Side-chain replacements in a minibinder against an NTF2 family protein

The target is a nuclear transport factor 2 family protein from Alphaproteobacteria.

Target sequence: MPSPSVLAAFVDLVHAGQFVEAYECFYAPSATVRENLEPPRVGLETLIAHERGVLARFKAVRGRAEAVLAAHDQVAINWVFEFDMGAGIVMTLEEMALQTWSGEKIVAERFYYDPAQMRPRGLEA

Starting binder: NRRELSEDEEKALKSKAEKAIESGDPDKLREALRSMMKYMEDNPSISEEIFDLFFELVKAFEKLD

Nothing here is measured in a lab: every structure and every outcome is a computed prediction.

1. The first mutant combines R2Q, R30H, L33V and F54L. In silico, its affinity is on par with that of the template, the best design so far. Binder Q2 sheds a like-charge encounter with target R119. In helix 2, H30 rests against target L123 and A125, while V33 keeps its predecessor's contact with L123. In helix 3, L54 retains target M85 and P120 but loses I89. Gains and losses may cancel, and the starting design remains the template.

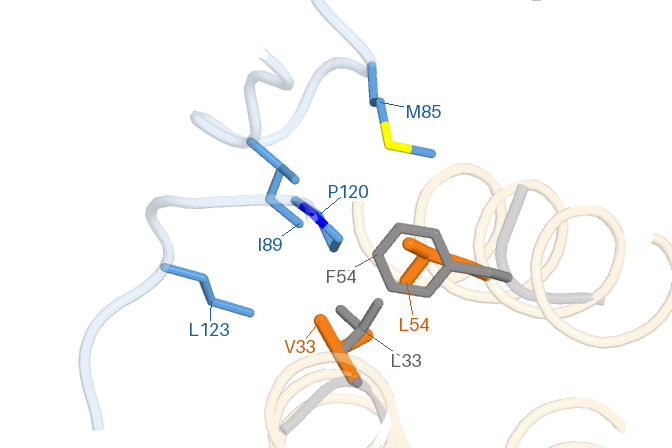
F54L and L33V near target M85, I89, P120 and L123, with old side chains gray, new ones orange and target residues blue. Each close-up shows one of several predicted models, with close polar atoms joined by dashes; some don't hold up in repeat predictions, and the text doesn't count them.

2. Next comes F54V alone, with no predicted effect on binding. The binder's phenylalanine spans target M85, I89 and P120, whereas the smaller valine reaches only M85. Binder L33 picks up I89 and binder E48 pairs with target R57, though other contacts lapse. These shifts may compensate for the missing ring. The template is unchanged.

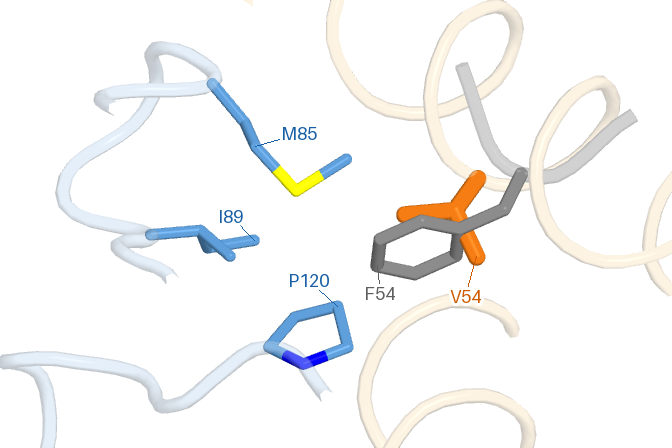
F54V with target M85, I89 and P120.

3. S47V leaves the binder's modelled hold on the target as it was. Neither serine nor valine makes a lasting target contact from this helix 3 position, so the added hydrophobic surface apparently finds no partner. The replacement is set aside.

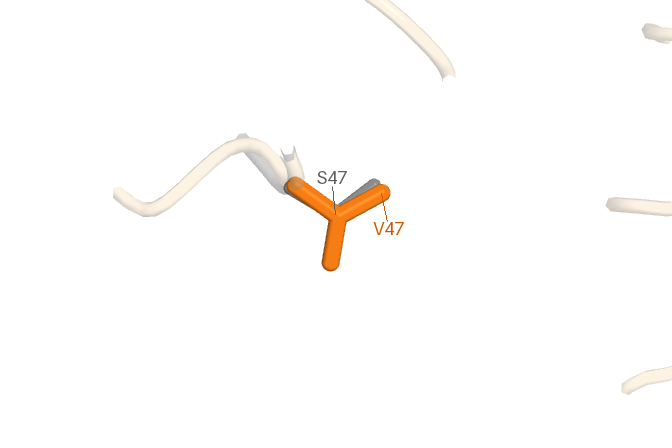
S47V, with no target residue close enough to draw.

4. With R2Y, computed affinity matches the template's. The binder's loop arginine lies near the equally positive target R119, while tyrosine only grazes A116 and R119. Removing that charge again brings no gain, suggesting the repulsion matters little. R2 stays.

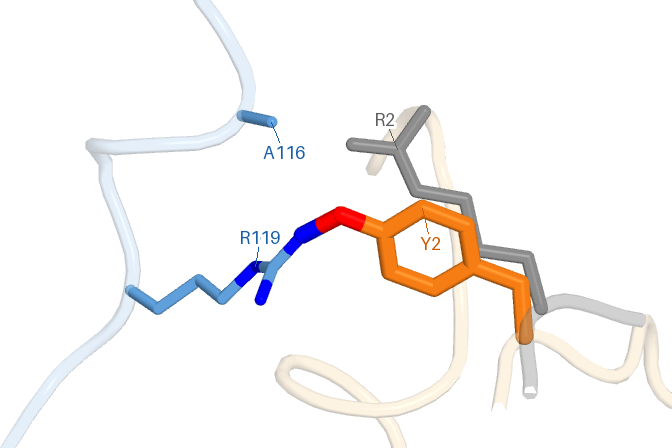
R2Y beside target A116 and R119.

5. This mutant carries R34E, V58P, F61Y and E62D. The predicted call is reduced binding, and no reliable pose emerges. In the template, binder R34 hydrogen-bonds to the backbone of target E124 and A125, V58 touches target M85, F61 covers target A87 and L123, and E62 forms a salt bridge with target K59. Proline could disrupt helix 3, and the shorter aspartate might miss its partner, but the four effects cannot be separated. All are dropped.

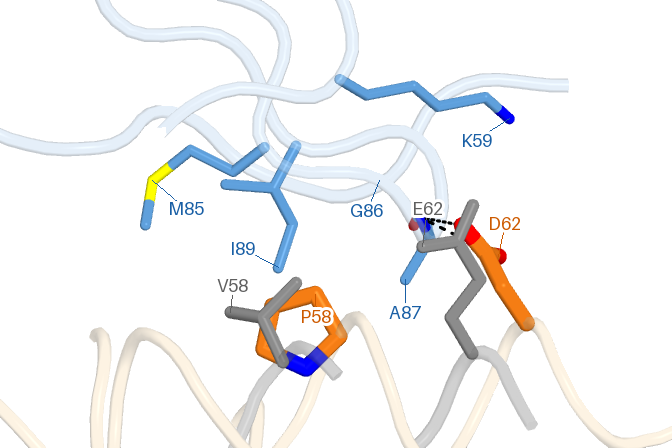
E62D and V58P with target K59, M85, G86, A87 and I89.

6. Together, R2I, L33M, F54Y and V58L leave the predicted hold far looser, again without a dependable pose. Three of the replaced binder residues make nonpolar contacts: L33 with target L123, F54 with M85, I89 and P120, and V58 with M85. An added hydroxyl or differently shaped side chains may fit this surface poorly, though no single culprit is established. The template stands.

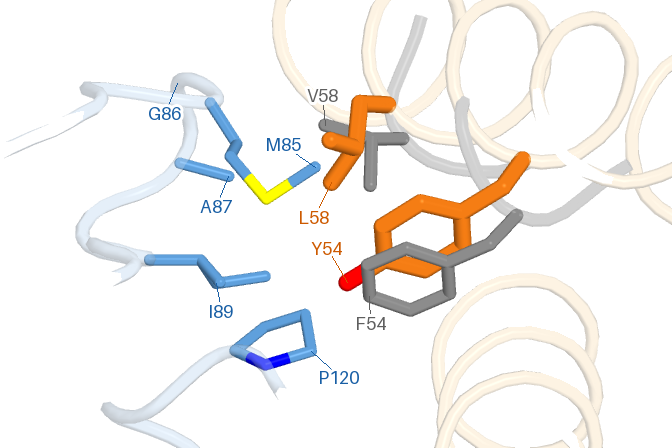
F54Y and V58L with target M85, G86, A87, I89 and P120.

7. S47V returns alongside F51M and V58I, and affinity improves in silico. Binder V47 just brushes target M118. Flexible M51 settles against target R57 and M91, which phenylalanine hardly reached. I58 keeps valine's β-branched shape and adds a carbon, extending its contact from target M85 to G86 and I89. Since S47V alone was neutral, closer packing at 51 or 58 is a plausible explanation. All three enter the new template.

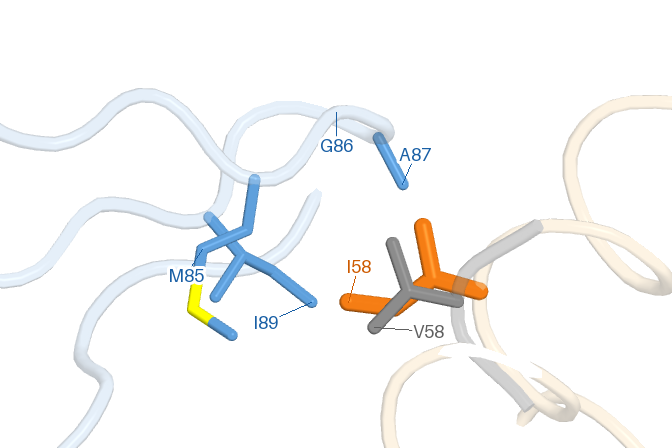
V58I with target M85, G86, A87 and I89.

8. R30V is predicted to reduce binding sharply, and the complex cannot be modelled with confidence. The arginine, in binder helix 2, only lightly touches target L123, E124 and A125, so its contacts alone hardly explain so large a loss. Histidine was tolerated in the first mutant, suggesting that this site needs more reach or polarity than valine offers. R30 is kept.

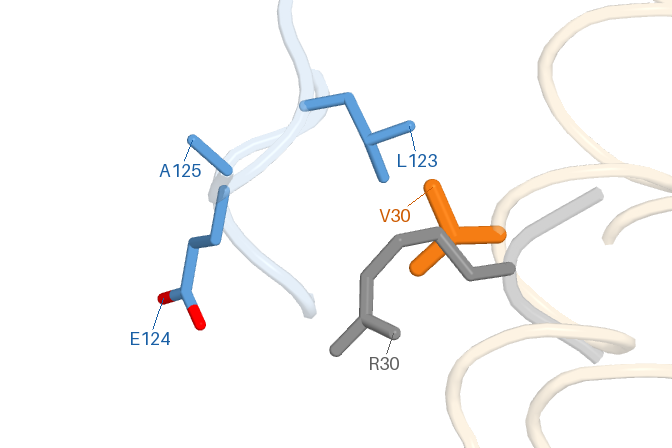
R30V, laid onto the earlier design's pose, with target L123, E124 and A125.

9. D65Q tightens the modelled hold on the target. The binder's last residue has no persistent target contact before or after, so contacts do not explain the gain. Removing a negative charge in the vicinity of target E124 might help. This mutant becomes the template.

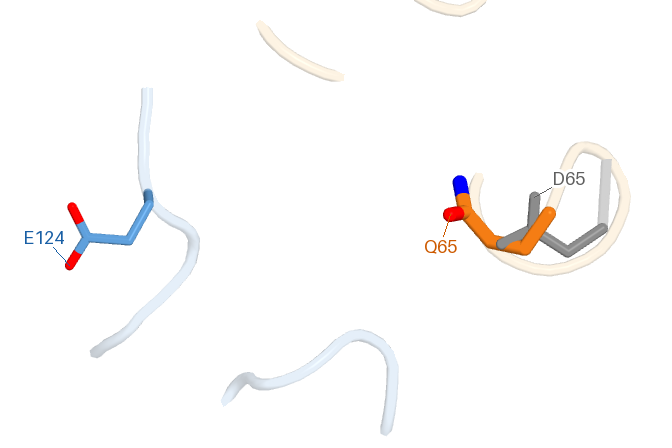
D65Q with target E124.

10. For M37L, computed affinity is level with the template's. From binder helix 2, leucine preserves methionine's contacts with target I89, P120 and L123 but loses R121. Binder R30 also loses a hydrogen bond to the backbone of target E124. Either hydrophobic side chain seems adequate here, and M37 remains.

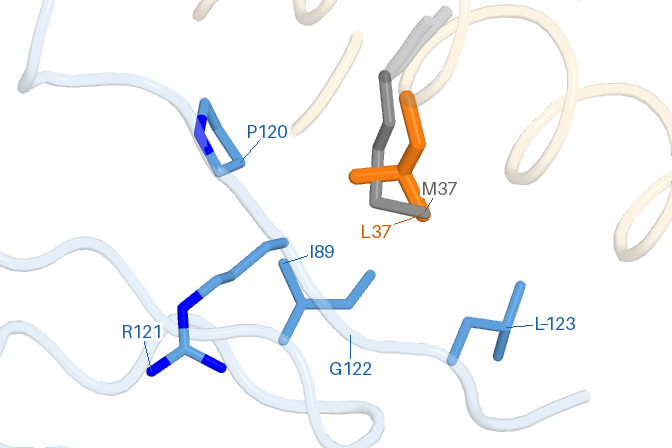
M37L with target I89, P120, R121, G122 and L123.

11. K28R makes no predicted difference to binding. This helix 2 replacement preserves the positive charge, and neither side chain engages the target. Binder R34 gains a salt bridge with target E124 as binder R30 loses its hydrogen bond there, perhaps an even trade. The template keeps K28.

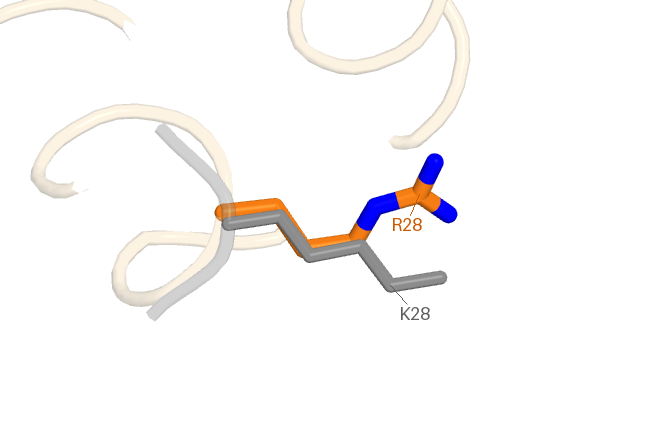
K28R, with no target residue within drawing range.

12. Y39L leaves the expected hold tighter. Neither residue at this helix 2 position has a steady partner on the target, so the interface contacts offer no explanation. Leucine favors helices and might improve the binder's own packing. It is carried forward.

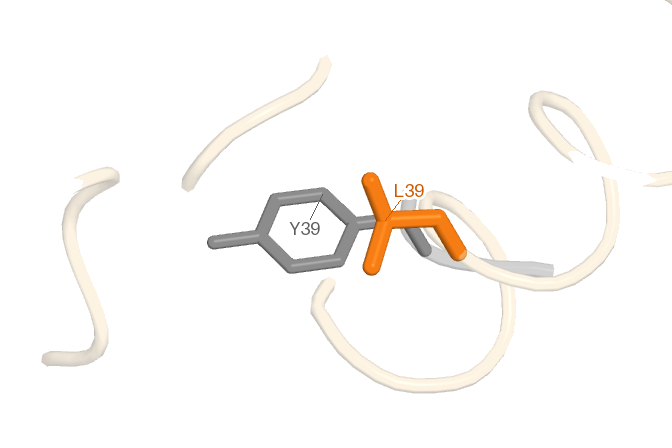
Y39L, with no target residue near enough to show.

13. With E41M, affinity declines in silico. The glutamate in binder helix 2 skims target R119 and R121. The mutant has a backbone hydrogen bond between position 41 and R119, plus a salt bridge from binder E48 to target R57, yet still fares worse. A negative charge near two arginines may be useful even without close contact. E41 is retained.

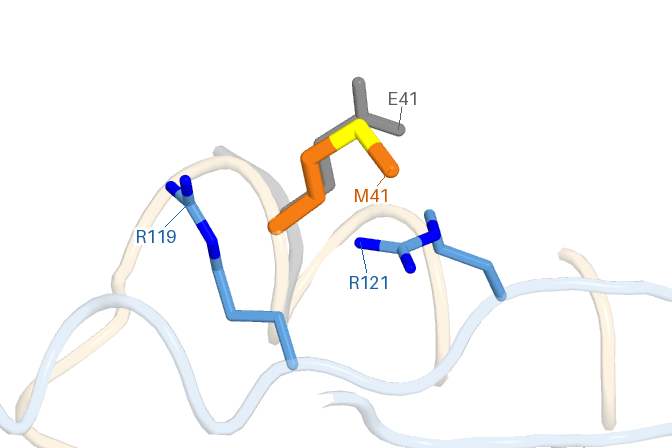
E41M with target R119 and R121.

14. F54V is tried on the updated template, and the predicted call is again unchanged binding. Valine only grazes target M85 and P120 and misses I89, while binder M51 gains contact with P120. A neighbor may once more be covering for the ring. F54 stays.

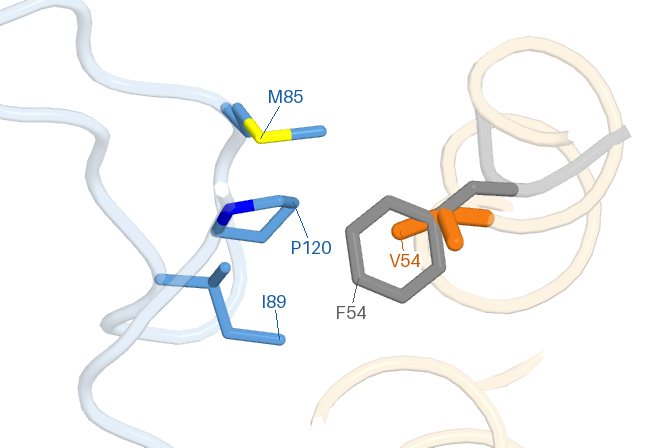
F54V in the updated template, with target M85, I89 and P120.

15. D52L, F55Y and E62R together make the modelled hold much looser and yield no trustworthy pose. In the template's helix 3, D52 and E62 form salt bridges with target R57 and K59, while F55 lies against target R57, F58 and M85. The mutant removes one acid, reverses the other's charge and adds a hydroxyl to the ring. Lost charge pairing is a likely cause, though no replacement is tested alone. None is kept.

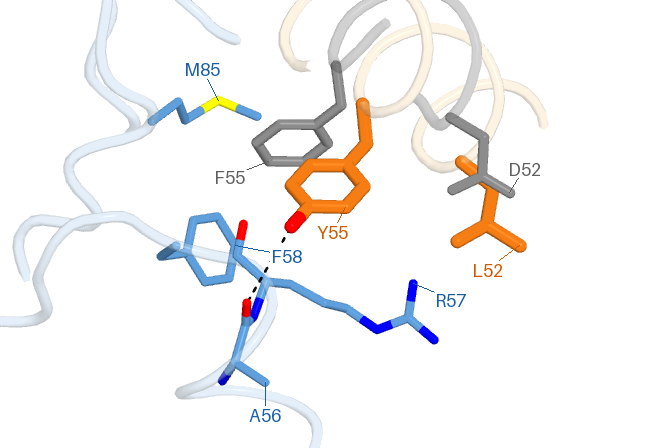
F55Y and D52L with target A56, R57, F58 and M85.

16. For P44K, computed affinity falls far below the template's. Proline, at the start of binder helix 3, rests on target A116, whereas lysine finds no stable contact. The rigid ring may also set the local backbone shape, and a positive charge may be unwelcome near target R119. P44 remains.

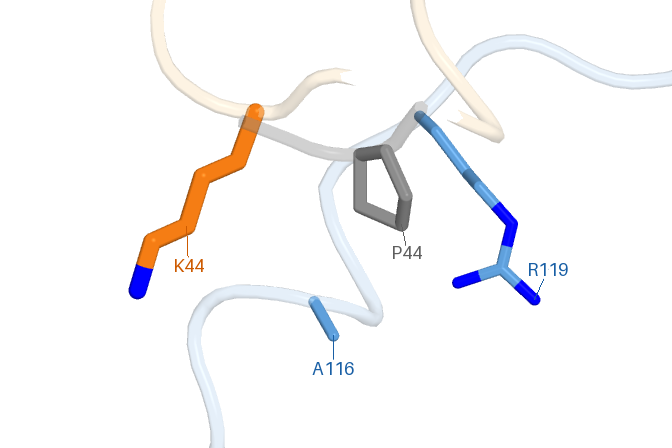
P44K with target A116 and R119.

17. This mutant combines R34N, M40F, I50A and K59R in the binder, and is predicted to enhance binding. Where R34 leaned on target L123, N34 touches target E124 and hydrogen-bonds to its backbone. F40 places a ring against target P120, which methionine also contacted, and binder V47 now reaches P120 too. Binder positions 50 and 59 make no lasting target contact in either form. The hydrogen bond and the packing around P120 may both contribute, and all four replacements are adopted.

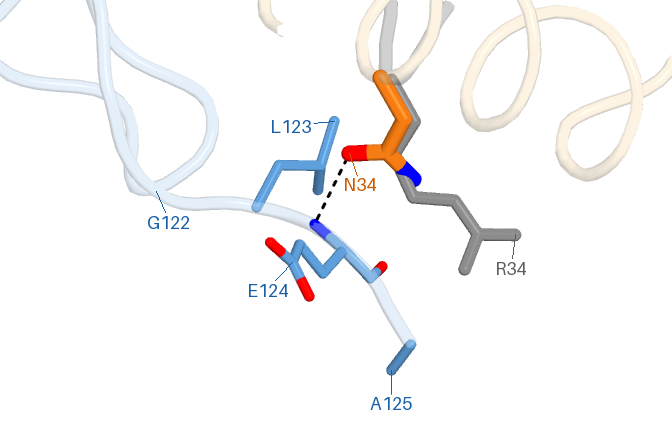
R34N with target G122, L123, E124 and A125.

The best design overall is mutant 17, carrying R34N, Y39L, M40F, S47V, I50A, F51M, V58I, K59R and D65Q. Its interface is modelled with confidence, and its predicted binding is far better than the starting design's.

Final binder: NRRELSEDEEKALKSKAEKAIESGDPDKLREALNSMMKLFEDNPSIVEEAMDLFFELIRAFEKLQ

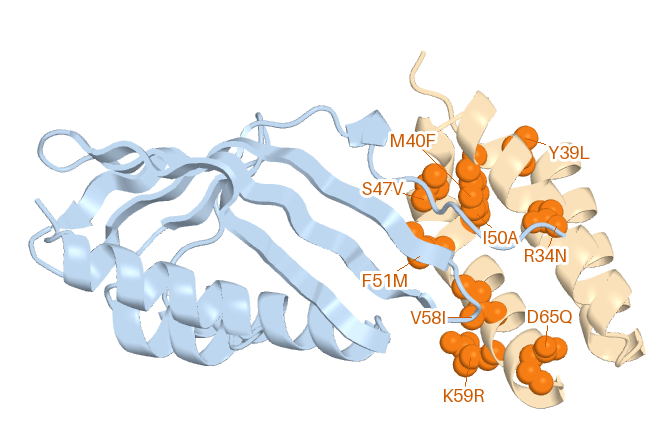
The final complex, with the target pale blue, the binder pale orange and side chains that differ from the start as orange spheres.

The predictions favor a hydrophobic binder face covering target M85, I89, M91, P120 and L123. Binder L33, M37, F40, V47, M51, F54, F55, I58 and F61 supply it, with latitude for leucine at 37 and smaller nonpolar residues at 54. Around that face, the favored design places acidic D52 and E62 opposite target R57 and K59, and E41 near target R119. Polar R30 and N34 bond to the backbone of target E124, and P44 sits against target A116. Away from direct contact, leucine at 39 and glutamine at 65 are preferred.

The clearest single replacements to avoid, by these predictions, are R30V, P44K and E41M. Proline within helix 3 at 58, tyrosines in place of the interface phenylalanines, and changes to the acids at 52 and 62 also warrant caution, although that evidence comes only from combined replacements.